A tyrosine on a helix of the DUF433 domain-containing protein from Cyanophyceae sits amid the aromatic and acidic side chains that make up our site. The binder is a nanobody, numbered sequentially along its chain rather than by an antibody scheme. All structures and outcomes here are a model's predictions, untested by experiment.

Target sequence: MALASNGQTAIIRTERGLTIADTRITLYDVMDYLKAQYPPKFIRDAFNFTDAQIHAALSYIETHRTEVESEYQEV

Starting nanobody: QLQLVESGGGLVQAGGSLRLSCTASGSAQNSGWFRQGPGKEREFVAVIRLNDGKTYYVDSVKGRFTISRDNAKNTLYLQMNSLKSEDTAVYYCAAEIWRYRPQIYWGKGTRVTVSS

Predicted complex (target, then binder):
């Protein structure tokens, strides 16, 4: 579980898996772009994320790479 | 399935120009160019959004490359000016269609060789 800088949970687990808080966007949706080598600024804009949201997503993926990769391959 | 066909690659002298084209079998929300140089991973070059025309470029091509699109022809262009030997690569067209998640489609690539 990752927290935003203001103490709110930034990445949460829902029925759809690892999800950016206050959105319906999963980390696996973000992985679709990352695997294709799209730049973070494009990904942020594609999902209408704040800078905090895209940072939290990328940070979580980097620090939990094995878990996220395993779950991504099952989606 | 979206099909993408690139054209316009070739051999060009450093400092020269080329224009790449990519024709799609249908409409896409975002489309762009990636490239893979010898012995390297594929890297992002440029992308343009359908809805507002916003463009994104890798820093190494800013000011030299221009991405554009003709929506009536479902055709994406990359105008490449002031070419350098570092631009030598296979250039791939990419396009995405959104349903409930992005689906990204790739062309087969067109080779660009920049000689000194």
């Amino acid at each position: 579980m990752a927290l935003a800088s203001n103490g709110q949970t930034a990445i949460i687990r829902t029925e759809r898996g690892l999800t950016i808080a206050d959105t319906r966007i999963t980390l696996y949706d973000v992985m679709d772009y990352l695997k294709a080598q799209y730049p973070p600024k494009f990904i942020r804009d594609a999902f209408n994320f704040t800078d905090a949201q895209i940072h939290a997503a990328l940070s979580y993926i980097e620090t939990h790479r094995t878990e996220v990769e395993s779950e991504y391959q099952e989606v | 399935q979206l099909q993408l066909v690139e054209s316009g690659g070739g051999l060009v002298q450093a400092g020269g120009s080329l224009r790449l084209s990519c024709t799609a079998s249908g409409s896409a929300q975002n489309s762009g160019w990636f490239r893979q140089g010898p012995g390297k991973e594929r890297e992002f070059v440029a992308v343009i959004r359908l809805n507002d025309g916003k463009t994104y470029y890798v820093d190494s091509v800013k000011g030299r490359f221009t991405i554009s699109r003709d929506n009536a022809k479902n055709t994406l262009y990359l105008q490449m000016n002031s070419l350098k030997s570092e631009d030598t690569a296979v250039y791939y067209c990419a396009a995405e269609i959104w349903r409930y998640r992005p689906q990204i489609y790739w062309g087969k690539g067109t080779r660009v060789t920049v000689s000194s």

At the outset, the binder's CDR3 loop lies over target Asp32, Tyr33, Tyr38 and Phe47. Its CDR2 region meets target Lys41, Phe42 and Asp45, while its framework covers the target loop from Gln37 to Pro39. Each variant is made from the current lead and compared with it.

## I104K

Binder Ile104, late in CDR3, rests against target Tyr33 and Tyr38. With lysine there, predicted binding is greatly reduced, and the starting design remains the lead. The lysine only grazes target Ala36 and Tyr38, and binder Trp106 loses Ala36. A charged tip probably suits this aromatic surface poorly.

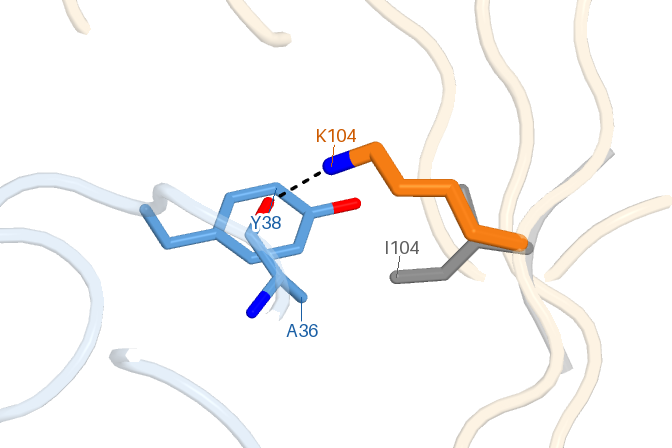
I104K near target Ala36 and Tyr38, with the old binder laid onto the new pose, the old side chain gray, the new one orange and target residues blue. Dashes in these pictures mark polar contacts in a single prediction; only those that persist from model to model count as bonds in the text.

## Y56V + P102R

Binder Tyr56 lies against target Lys41, Phe42 and Asp45, hydrogen bonding to the last, while Pro102 in CDR3 touches target Tyr33. This variant is far less likely to bind, by the model, and is dropped. It has no reliable placement on the target, and neither mutation can be singled out.

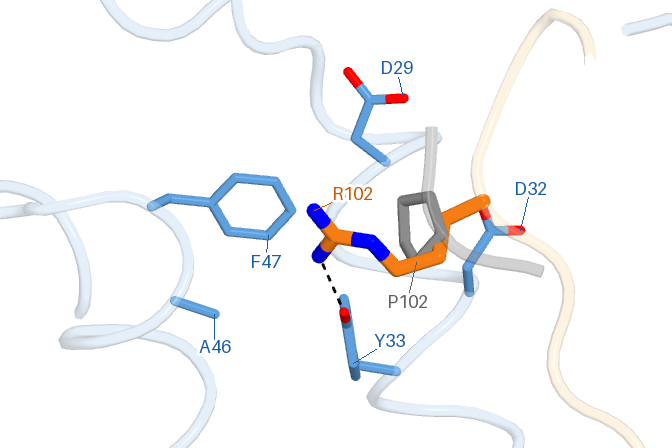
P102R with target Asp29, Asp32, Tyr33 and Phe47.

## E96N

At the base of CDR3, binder Glu96 touches target Tyr33 and hydrogen bonds to it. Asparagine scores below the current lead and is not kept. It preserves both interactions, so the contacts do not explain the loss.

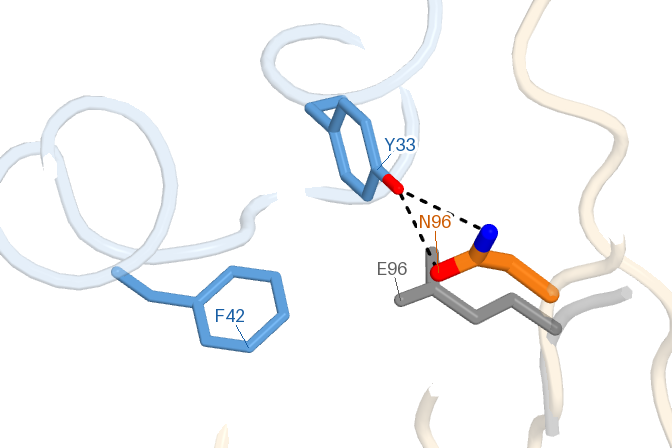
E96N beside target Tyr33 and Phe42.

## S31M + W98F

Binder Ser31 in CDR1 has no consistent target partner, whereas Trp98 in CDR3 contacts target Phe47 and Tyr33, hydrogen bonding to the tyrosine. Predicted binding is improved, and both mutations go forward. Met31 still has no regular partner, Phe98 retains only Phe47, and binder Pro102 gains target Asp32. The smaller ring may let the loop settle better, though either mutation could be responsible.

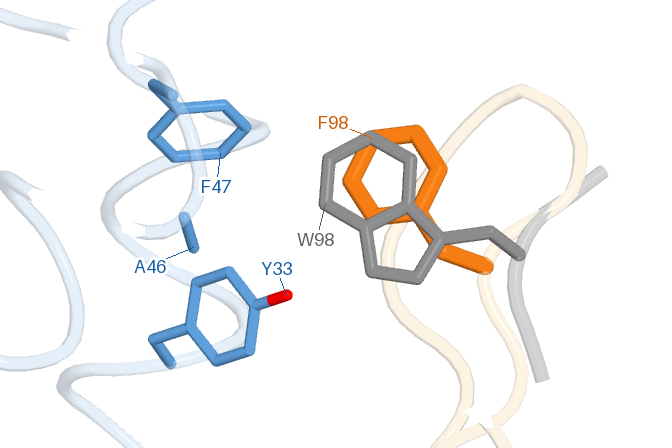
W98F with target Tyr33, Ala46 and Phe47.

## N30R + E96K

Binder Asn30 in CDR1 leans on target Phe42, and binder Glu96 holds its hydrogen bond to target Tyr33. The pair is predicted to be severely damaging and is discarded. No dependable pose emerges. Long cationic side chains may fit badly among these rings, but their separate effects are unknown.

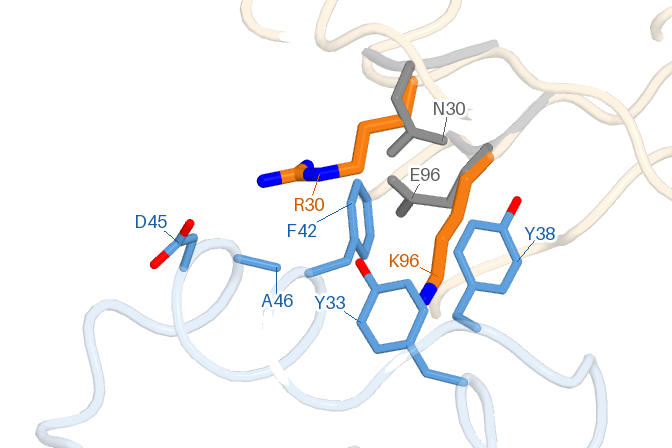
N30R + E96K laid onto the earlier design's pose, near target Tyr33, Tyr38, Phe42 and Asp45.

## I104D

In the current lead, binder Ile104 sits against target Tyr38. The aspartate variant is expected to be a weaker binder, so isoleucine stays. Asp104 makes no lasting contact and the pose shifts, separating binder Phe98 from target Phe47 and breaking the salt bridge from binder Arg101 to target Asp32. A short carboxylate presumably prefers water to the ring.

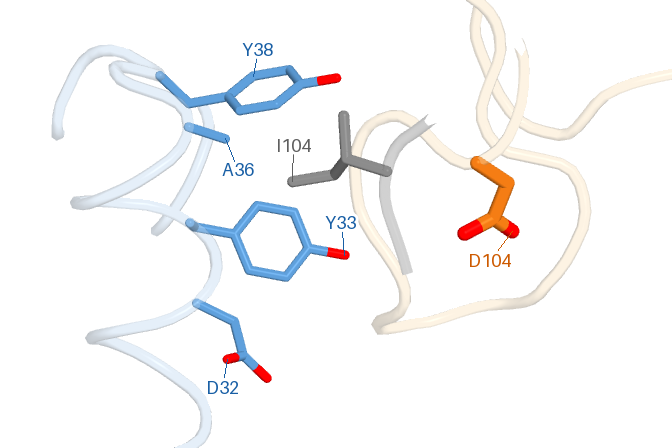
I104D with target Asp32, Tyr33, Ala36 and Tyr38.

## I104V

Valine trims a carbon from the same binder side chain facing target Tyr38. It scores far below the current lead and is set aside. Val104 merely brushes target Ala36 and Tyr38, suggesting that reach matters as well as hydrophobicity.

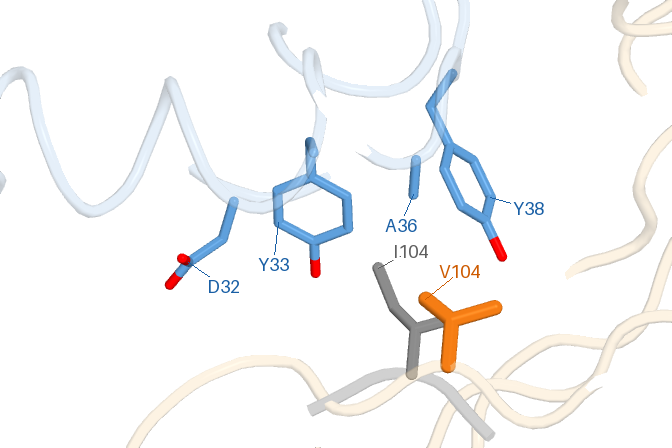
I104V near target Tyr33, Ala36 and Tyr38.

## I104Y

Tyrosine replaces binder Ile104, offering target Tyr38 an aromatic neighbor. Predicted binding is sharply reduced, and the lead stands. Tyr104 does meet Tyr38, but binder Trp106 comes away from target Ala36, perhaps because the ring crowds this corner.

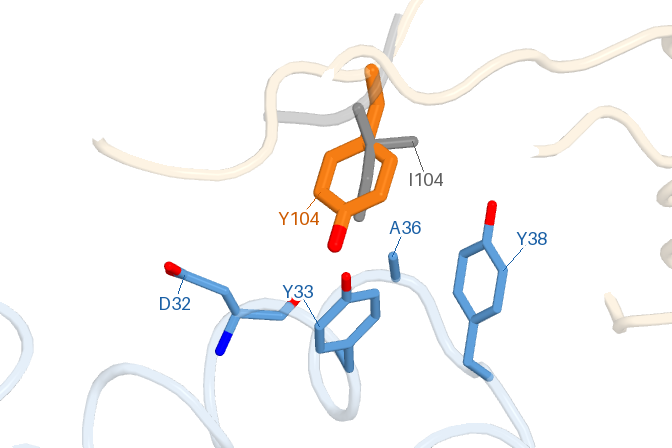
I104Y alongside target Tyr33, Ala36 and Tyr38.

## Y56F

This mutation removes the hydroxyl from binder Tyr56, the hydrogen bond partner of target Asp45 at the edge of CDR2. The model finds the variant less likely to bind, and tyrosine is retained. Phe56 still covers target Lys41, Phe42 and Asp45, so the missing hydrogen bond is the likely cost.

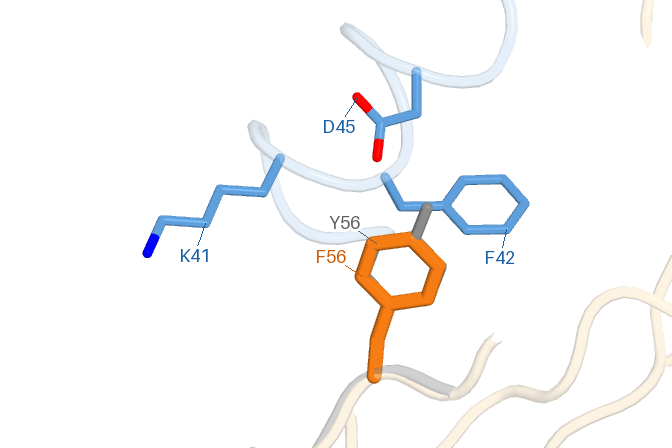
Y56F with target Lys41, Phe42 and Asp45.

## F98I + I104L

Binder Phe98 and Ile104 contact target Phe47 and Tyr38, respectively. This variant is expected to be a much weaker binder and goes no further. Ile98 loses Phe47 and only skims target Tyr33. Leu104 reaches target Ala36 and Tyr38, while binder Trp106 loses Ala36. The lost ring, the altered branching or both could be to blame.

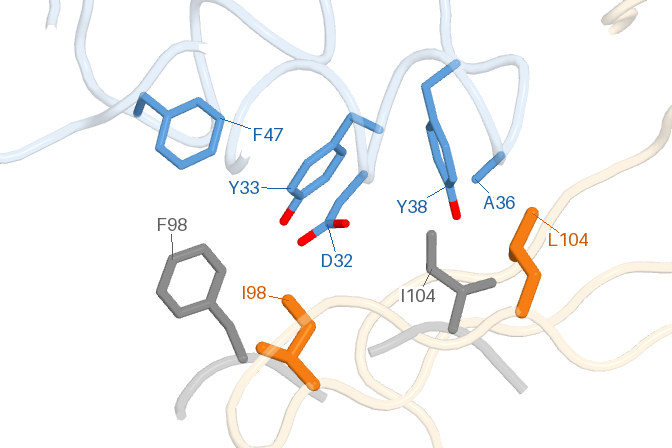
F98I + I104L among target Tyr33, Ala36, Tyr38 and Phe47.

## R49K + R101L

Binder Arg49 in CDR2 lies along target Phe42, and Arg101 in CDR3 forms a salt bridge with target Asp32. Together the mutations score far below the current lead, and neither is kept. Lys49 retains Phe42 and adds a hydrogen bond to the backbone of target Asp45, but Leu101 hardly reaches target Arg16 and Asp29. The salt bridge is gone and binder Phe34 loses target Gln37, so the cause may be spread over several changes.

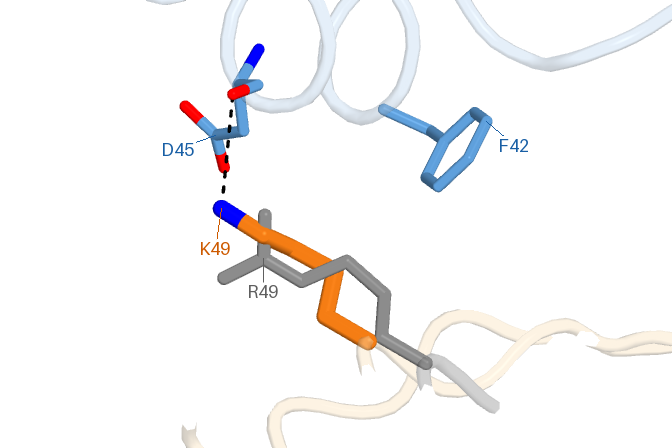
R49K beside target Phe42 and Asp45.

## Y100K

Binder Tyr100, midway along CDR3, makes only glancing contact with target Asp29. Predicted binding is essentially unchanged, and the lead keeps its tyrosine. Lys100 finds no steady partner, as one might expect of a position facing mostly solvent.

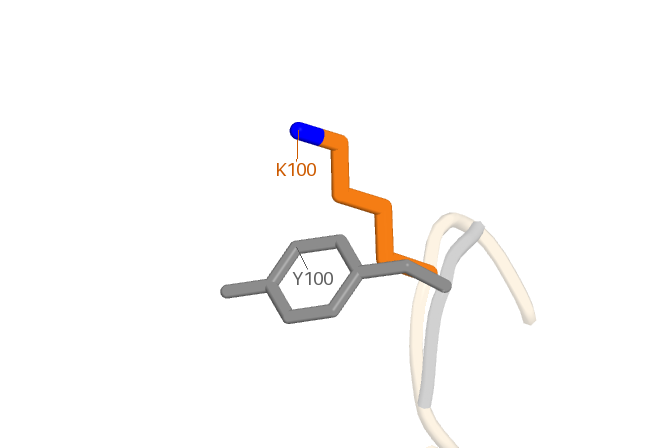
Y100K, with no target residue close enough to draw.

## P102V

Binder Pro102 rests on target Asp32 and Tyr33. Valine is predicted to be advantageous, and this variant becomes the current lead. Val102 keeps those contacts and adds target Phe47. Its branched side chain probably fills the space beside the rings better, and freeing the backbone from proline may help.

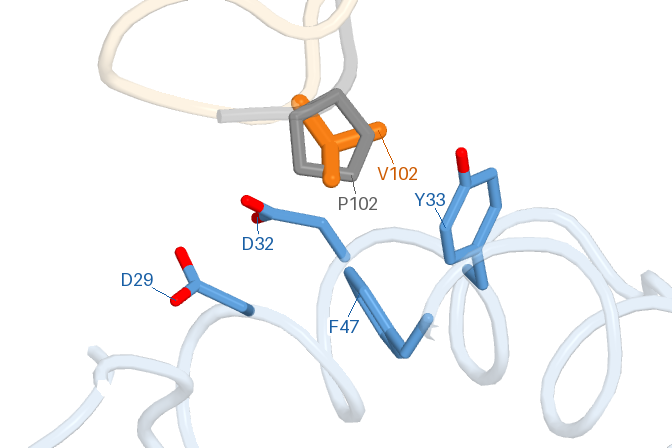
P102V with target Asp29, Asp32, Tyr33 and Phe47.

## K54R

Binder Lys54 in CDR2 pairs with target Asp45 while sitting near the like charge of target Arg44. Arginine is predicted to be tolerated, with no clear gain, and is not adopted. Both the salt bridge and the nearby repulsion persist, which likely explains the tie.

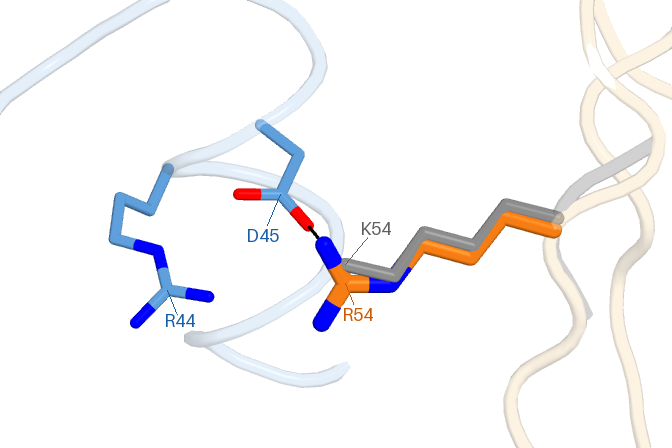
K54R beside target Arg44 and Asp45.

## R101S

In the current lead, binder Arg101 no longer bridges to target Asp32 and just brushes target Asp29 and Val75. Serine scores about level, so arginine stays. Ser101 grazes Asp29, and the positive charge appears dispensable in this version of the loop.

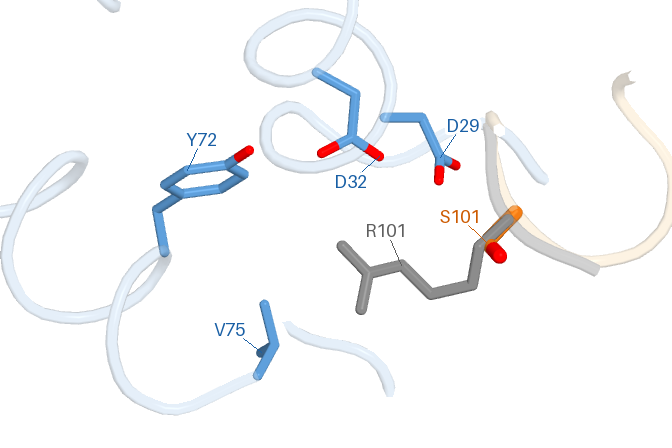
R101S with target Asp29, Asp32, Tyr72 and Val75.

## F98K + V102K

Binder Phe98 now touches target Ile25, Asp29 and Phe47, while binder Val102 meets target Asp32, Tyr33 and Phe47. With lysine at both, predicted binding is reduced, and the pair is dropped. Lys98 has no persistent contact, and Lys102 keeps only Asp32. Despite its aspartates, this patch seems to prefer nonpolar partners.

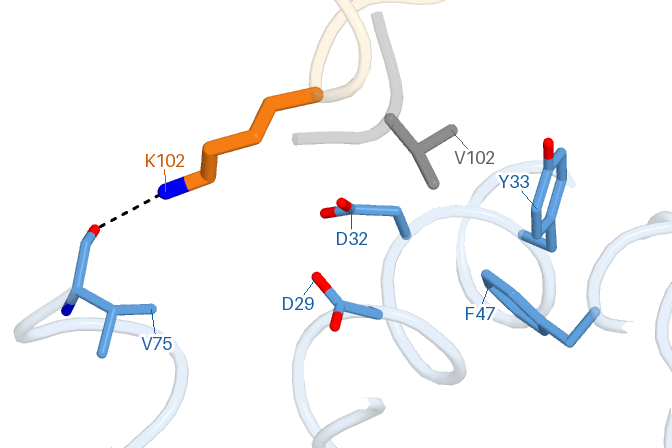
V102K near target Asp29, Asp32, Tyr33 and Phe47.

## E96S

Serine shortens and neutralizes binder Glu96, which still touches and hydrogen bonds to target Tyr33. The variant is expected to be a stronger binder and takes the lead. Ser96 preserves both interactions, and binder Ile104 regains Tyr33. Target Arg24 gains contact with binder Phe98 and a backbone hydrogen bond from binder Arg99. Since neutral asparagine scored below glutamate in an earlier lead, small size may matter more than losing the charge.

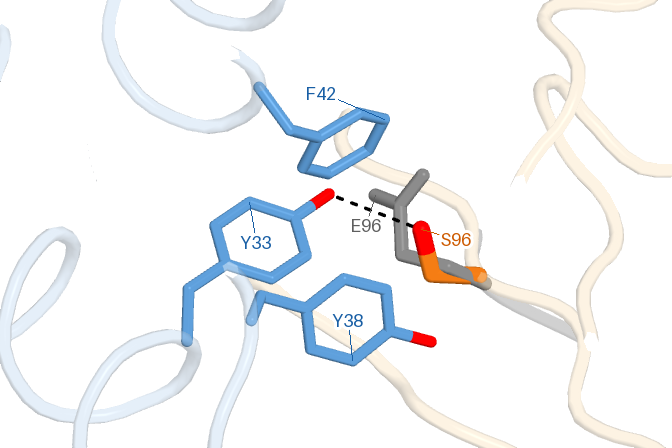
E96S with target Tyr33, Tyr38 and Phe42.

## What the target wants

The best design carries S31M + E96S + W98F + P102V and scores far above the start, with a confidently modelled interface.

Final nanobody: QLQLVESGGGLVQAGGSLRLSCTASGSAQNMGWFRQGPGKEREFVAVIRLNDGKTYYVDSVKGRFTISRDNAKNTLYLQMNSLKSEDTAVYYCAASIFRYRVQIYWGKGTRVTVSS

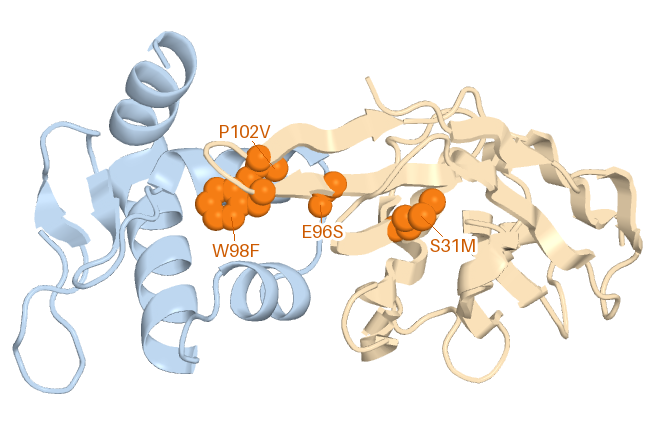
The final complex, with the target pale blue, the binder pale orange and side chains that differ from the start as orange spheres.

The predictions favor closely fitted, nonpolar CDR3 side chains over the target's aromatic rings: binder Phe98 and Val102 around target Phe47, and binder Ile104 against target Tyr33 and Tyr38. Isoleucine outscores every replacement tried at 104. At binder position 96, they favor a small hydrogen bond partner for target Tyr33. Phe98 arrives together with Met31, so their individual contributions remain unresolved.

Elsewhere, the model prefers binder Tyr56 with its hydroxyl bonded to target Asp45, and accepts lysine or arginine at 54. Binder Asn30 and Val47 flank target Phe42, and binder Phe34 and Phe44 cover target Gln37 to Pro39, though none of these is varied alone. Binder positions 100 and 101 look more permissive. The predictions argue against charge or altered size at 104, and against the paired cationic mutations at 30 and 96 or at 98 and 102, even with acidic target residues nearby.